How does a small helical protein grip a surface that offers aromatic rings and methionines beside a loop of glutamates? It must cover greasy side chains while satisfying nearby charges and exposed backbone. That is the problem posed by this site on a DUF2185 domain-containing protein from Bacteroidota.

The target: MANFKYKVKPEEVKDLIPSGRYCYASDKITVDGELVGYMHRETPEEAEDSGWRFYSGTEDEEYVENPYHFMMFDLNYIANCDPAIIPYLKSKTGLELERVEGTDEFRPVQD

The starting binder, of 65 residues: NRDGPLDRIVAEVLKPRPPIVRLSFYVALDYHDEGDYENAAFLAAQMLADVRRFFYDVVRAKDAQ

Predicted complex (target, then binder):
């Protein structure tokens, strides 16, 4: 208990989306409890990879490059951390989305 | 540091998987080795079912040594 680091406890996790596909997420989200501020969908590395990669938007390059800060999670777990991502999860690969500040809406990152 | 016969089996089994799958496995194993069973179990729960089963096979083998 004292050393458990993840913000959303296993017993709190609901089946918001089907399990069995994973994503990558910053521990700014999973440990610090920040909302997703930026997400993009890469080509899956294998069938079980959703292709989704999630950041809070407060990470600098050094932070993301530390492998202990950017780990794999079941996609449903991240949906429990921030349900605002759910409407966007069927977006095609290559799409980059950023949260509209102060809302639960995401919009394509502009060129 | 991770150089024993069991560690070599783990490396061979994980070799075809993407780097993140391998990394997540080893981080969970580090937690278990340090006695941090709650965080190890949490990360194992994030694994695909076949990888999670292998994780617990490895853990059982290490605990028997």

All structures and binding effects here are computed rather than measured. Every mutation is made in the binder, on the best design so far, called the working design.

## Trial 1: E38L and N39F

Are E38L and N39F predicted to make the binder less effective? Yes, far less. In the binder's third helix, E38 rests against target F4, and N39 hydrogen-bonds to the backbone of target N3 and K5. The variant cannot be placed reliably. Phenylalanine cannot make those bonds, a plausible cost, though either mutation could be responsible.

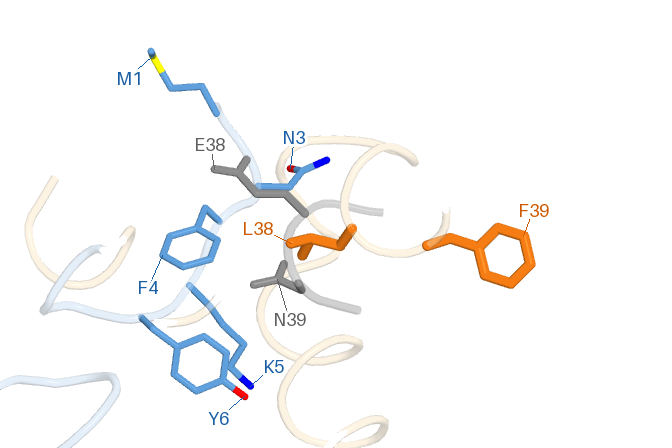
E38L and N39F laid onto the earlier pose near target N3, F4 and K5, with old side chains gray, new ones orange and target residues blue. Each close-up shows one of several predicted models, with close polar atoms joined by dashes; the text follows the consensus of the predictions, so the two can differ.

## Trial 2: Q46Y

Might Q46Y be expected to bind more poorly? Yes, much more poorly. Q46 lies against target F73 and Y77 and hydrogen-bonds to the D74 backbone. Tyrosine touches all three but loses the bond, suggesting that extra aromatic surface cannot replace it.

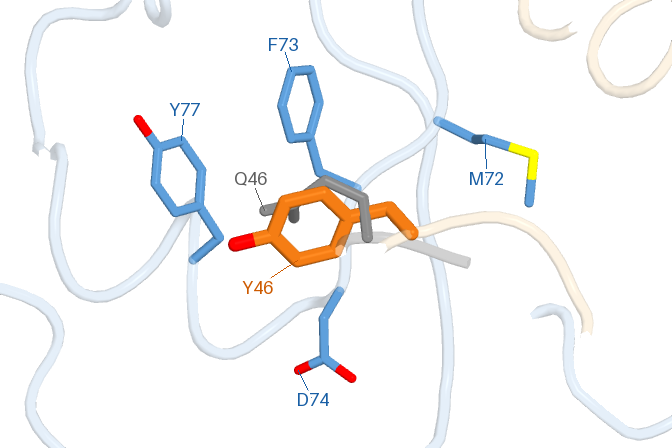
Q46Y beside target F73, D74 and Y77.

## Trial 3: D36Q and E38K

Would one anticipate weaker predicted binding from D36Q with E38K? Yes, it is predicted to be far weaker. Binder loop residue D36 has no regular partner, E38 touches target F4, and the variant finds no dependable position. More positive charge near target K5 may be unwelcome, but the contacts do not settle this.

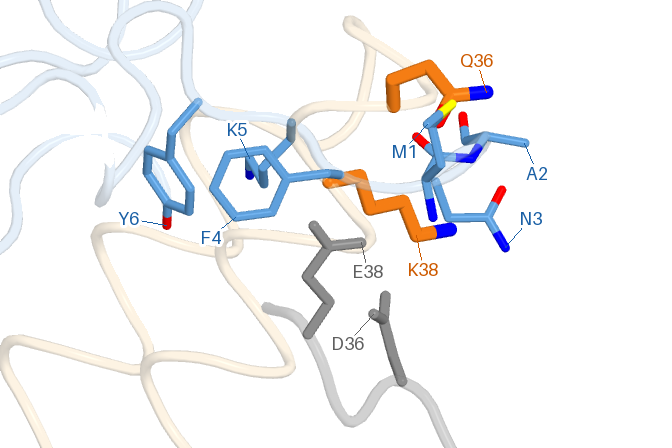
D36Q and E38K laid onto the earlier pose near target N3, F4 and K5.

## Trial 4: F42T

Does F42T reduce predicted binding? Yes, sharply. From the third helix, F42 nestles among target F4, Y6, F73 and Y77. With threonine, the binder's placement becomes uncertain, probably because so short a side chain cannot fill this aromatic pocket.

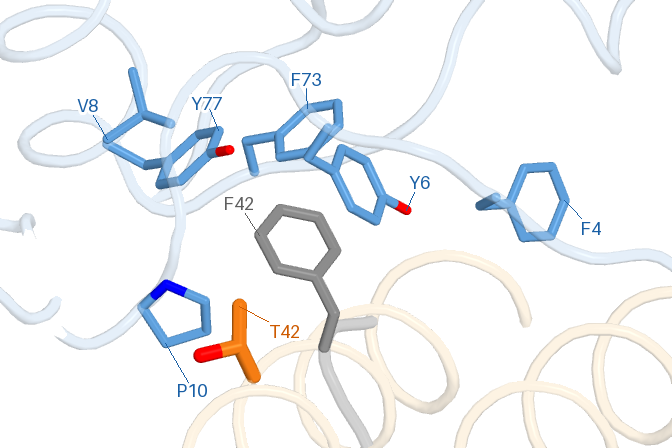
F42T among target F4, Y6, F73 and Y77.

## Trial 5: R17I and F42Y

Might R17I with F42Y be expected to bind more poorly? Yes, by a wide margin. Binder loop residue R17 forms a salt bridge with target E46, which isoleucine cannot do, while tyrosine adds a hydroxyl to the pocket-filling ring. No trustworthy complex emerges, and the two effects cannot be separated.

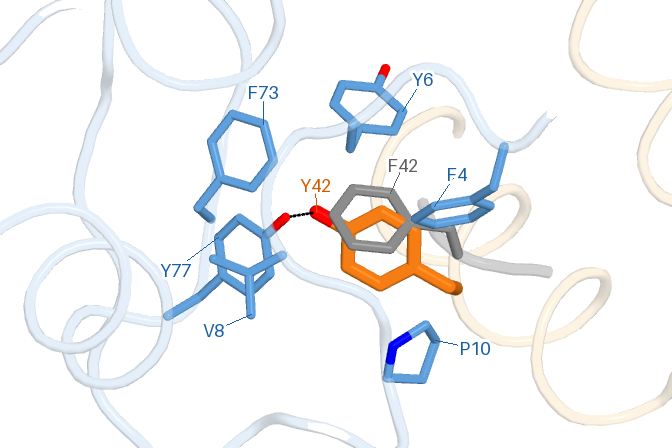
F42Y among target F4, Y6, F73 and Y77.

## Trial 6: L48I

Would L48I be predicted to bind less well than the working design? No, better binding is predicted. Both side chains, in the loop after the third helix, touch target Y22 and E48, and binder L23 now also reaches target Y68. The contacts hardly explain the gain; different branching may improve the fit. L48I is carried forward.

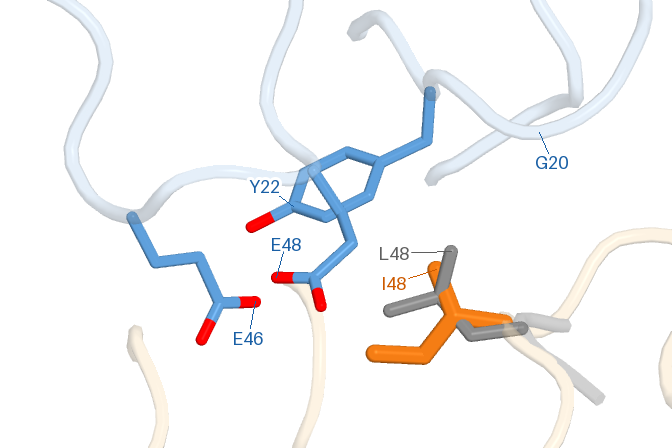
L48I beside target Y22 and E48.

## Trial 7: Y31F

Is Y31F predicted to make the binder less effective? Yes, far less. Y31, in the second helix, hydrogen-bonds to target K5 in the starting design, though it only grazes it in the working design. Without the hydroxyl, no reliable arrangement appears, a larger effect than so light a contact explains.

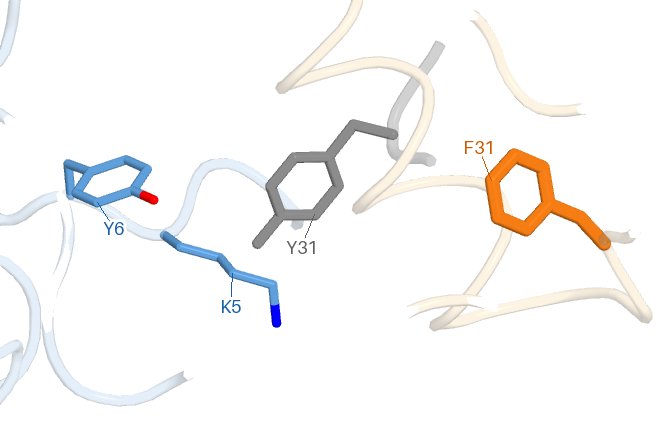
Y31F laid onto the earlier pose near target K5 and Y6.

## Trial 8: L23Q

Might L23Q be expected to bind more poorly? No, it is expected to bind better. L23, in the second helix, touches target P67 and Y68; glutamine keeps only P67. However, binder D30 gains a hydrogen bond to Y68, and binder I20 and V27 reach target F70 and P67, respectively. The benefit may come from this resettling of the helix. L23Q joins the working design.

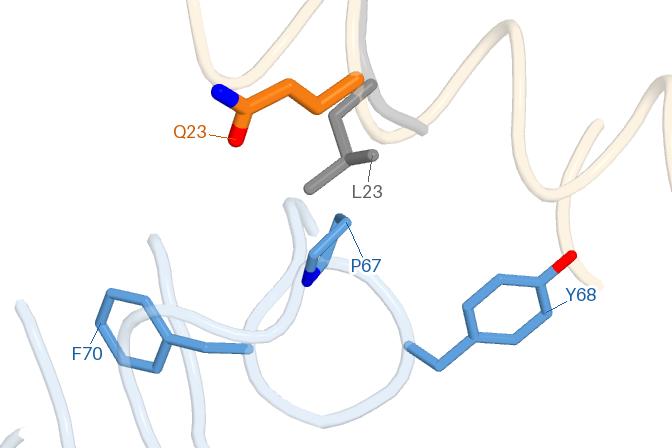
L23Q beside target P67, Y68 and F70.

## Trial 9: P18K and I20F

Would one anticipate weaker predicted binding from P18K with I20F? Yes, the predicted drop is large. Binder P18 lies against target E45 and E46; lysine forms a salt bridge with E45 but leaves E46. At binder position 20, phenylalanine keeps target Y24 and F70 but loses M71 and M72. The new charge pair apparently cannot offset the altered fit.

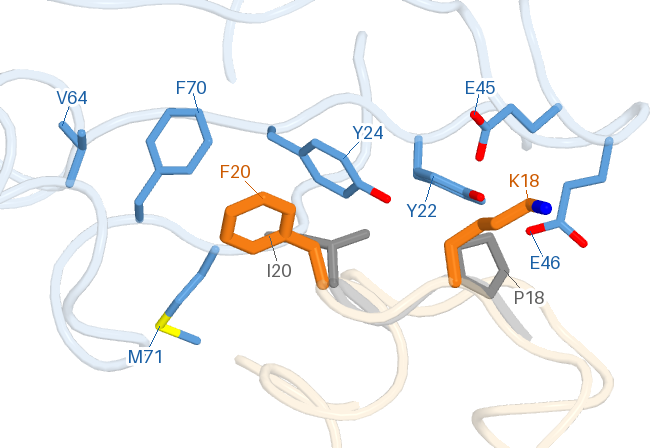
P18K and I20F near target Y24, E45, E46, F70 and M71.

## Trial 10: I20A and E38A

Do I20A and E38A reduce predicted binding? No, it stays about the same. Of I20's target partners, Y24, F70, M71 and M72, alanine retains only Y24, and A38 merely brushes target F4. Neither original side chain seems essential, despite those contacts. The working design is unchanged.

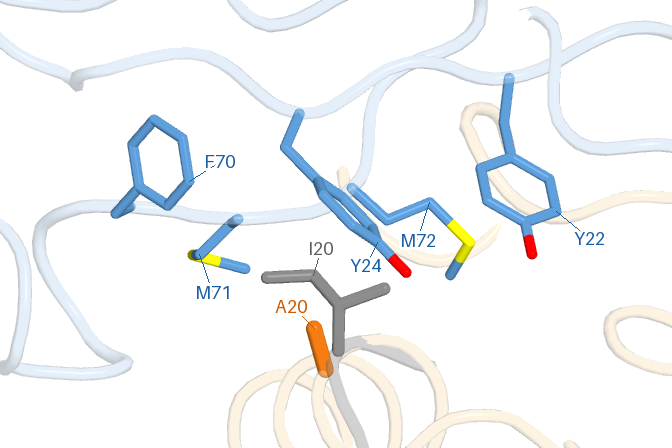
I20A near target Y24, F70, M71 and M72.

## Trial 11: P18A and L43P

Might P18A with L43P be expected to bind more poorly? Yes, much more poorly. Alanine replaces the ring lying against target E45 and E46, and proline replaces a leucine touching target Y6 and M71. The resulting complex is uncertain. Proline may disrupt the third helix, though P18A could also contribute.

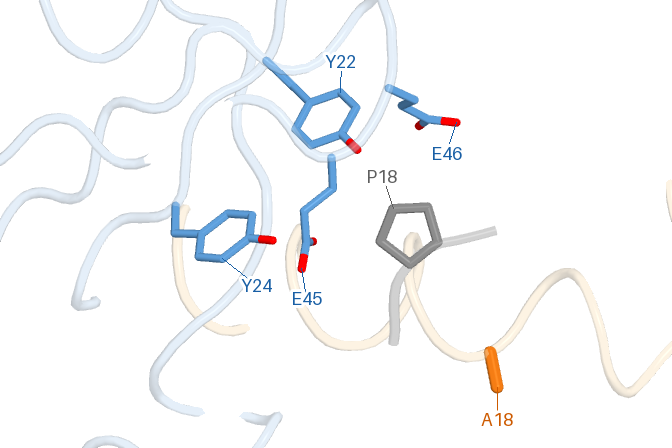
P18A laid onto the earlier pose near target E45 and E46.

## Trial 12: D36E

Would D36E be predicted to bind less well? No, comparable binding is predicted. Aspartate has no lasting target contact, and the longer glutamate just reaches target N3 with the same charge. So little changes that D36 stays.

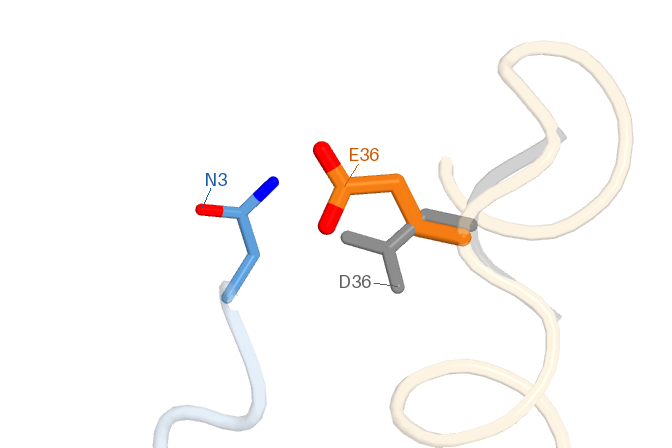
D36E near target N3.

## Trial 13: N39Y and Q46L

Are N39Y and Q46L predicted to make the binder less effective? Yes, far less. Y39 trades hydrogen bonds to the target's N3 and K5 backbone for one to Y6. L46 still touches target F73 and Y77, but bonds to D74 through its own backbone. Binder D36 gains a salt bridge to target K5 while Y31 loses its bond there, and binder F42 shifts from target F4 to P10. The two amides may have held the helix in register.

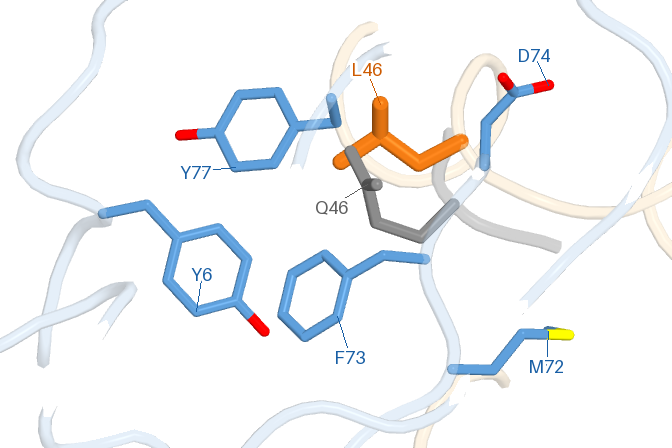
Q46L beside target F73, D74 and Y77.

## Trial 14: R17L

Might R17L be expected to bind more poorly? Yes, far poorer binding is expected. Leucine loses the salt bridge to target E46 and finds no regular partner. Binder D50 now approaches that like-charged glutamate, and binder I48 leaves target Y22 and E48. Arginine's charge appears to anchor this end of the interface.

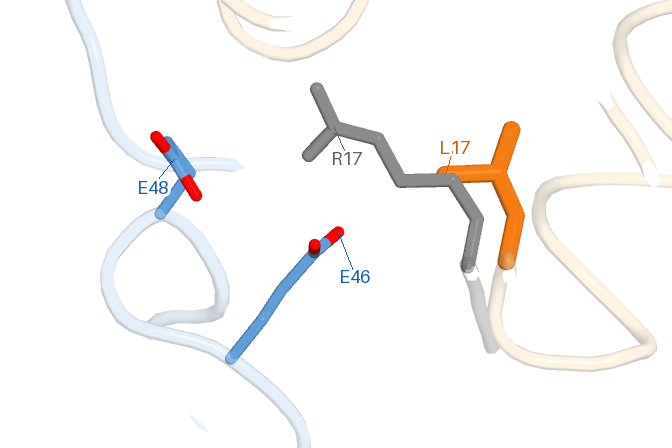
R17L near target E46 and E48.

## Trial 15: P18L

Would one anticipate weaker predicted binding from P18L? Yes, it is predicted to be much weaker. Unlike proline, leucine does not stay against target E45 and E46. Binder V21 also loses target Y22, and binder V27 loses target P67. Proline's rigid ring probably shapes the approach to the second helix.

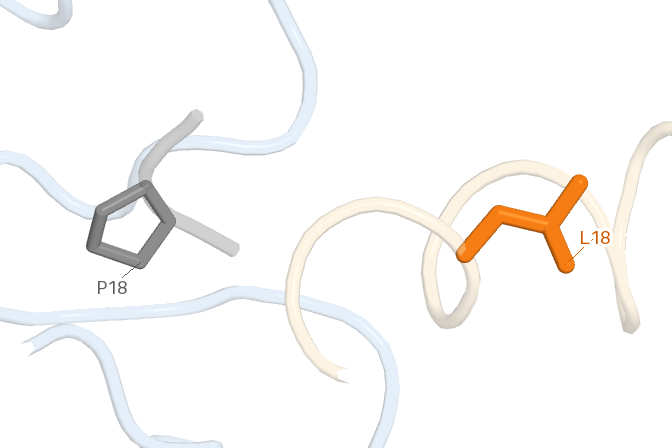
P18L, with the old binder laid onto the new pose and no target residue close enough to draw.

## Trial 16: S24G and I48P

Do S24G and I48P reduce predicted binding? No, they improve it. Glycine gives up serine's hydrogen bond to the target M72 backbone, while P48 keeps target Y22 and E48 and adds M72. Binder R17 gains a salt bridge to target E48, and binder Q23 bonds to the target P67 backbone, although D30's bond to target Y68 disappears. The pair may allow closer seating, but neither earns credit alone. Both are kept.

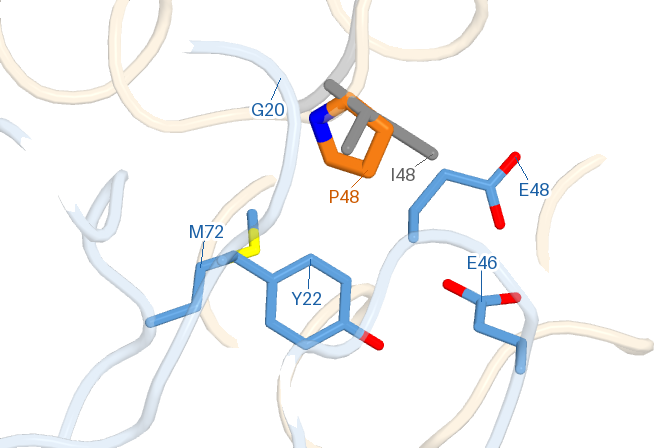
I48P beside target Y22, E48 and M72.

## Trial 17: E38S

Might E38S be expected to bind more poorly? No, similar binding is expected. E38 only skims target M1 and F4, and serine still skims F4, as befits a peripheral position. The mutation is not adopted.

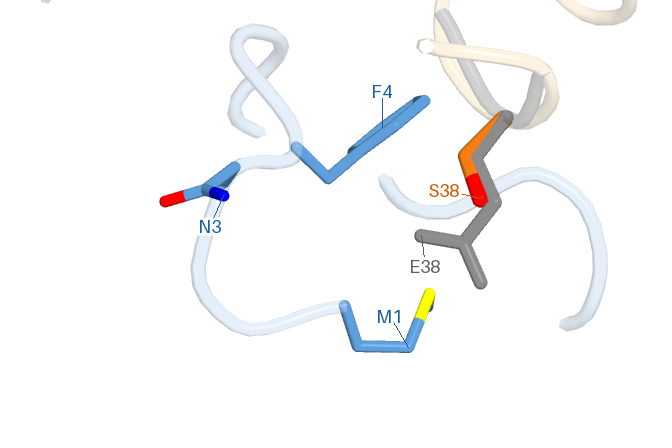
E38S near target M1, N3 and F4.

## What the target wants

The best design comes from trial 16 and differs from the start by L23Q, S24G and L48P. It is predicted to bind far better, with a confidently modelled interface.

Its sequence: NRDGPLDRIVAEVLKPRPPIVRQGFYVALDYHDEGDYENAAFLAAQMPADVRRFFYDVVRAKDAQ

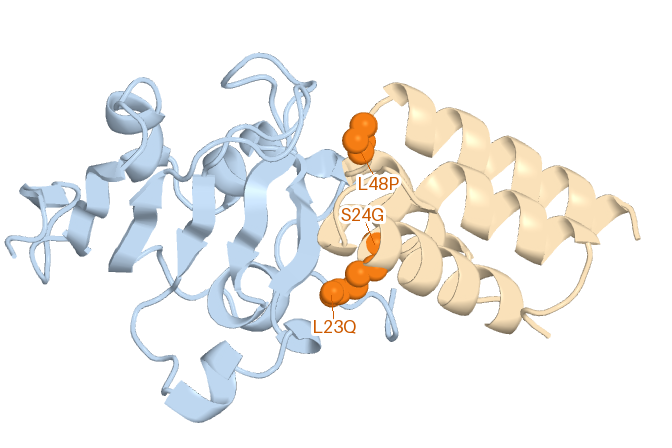
The final complex, with the target pale blue, the binder pale orange and side chains that differ from the start as orange spheres.

What, then, do the predictions favor? They favor phenylalanine at binder position 42, among target F4, Y6, F73 and Y77, flanked by the amides of N39 and Q46, which hydrogen-bond to target backbone. At the acidic loop, they favor R17 for pairing with target E46 and E48, followed by a rigid P18.

Between these anchors, the binder's nonpolar I20, V21, V27, L43, M47 and P48 cover target Y22, M71 and M72. Binder Q23 reaches the backbone of target P67 and F70, and glycine at 24 is favored together with proline at 48. Binder position 38 accepts small residues, 36 accepts either acid, and 20 tolerates alanine, at least alongside E38A.

The predictions argue against shrinking F42, removing R17's charge or Y31's hydroxyl, replacing P18, and putting bulky rings in place of the amides. Proline within the third helix is also suspect, though it is tested only in a pair.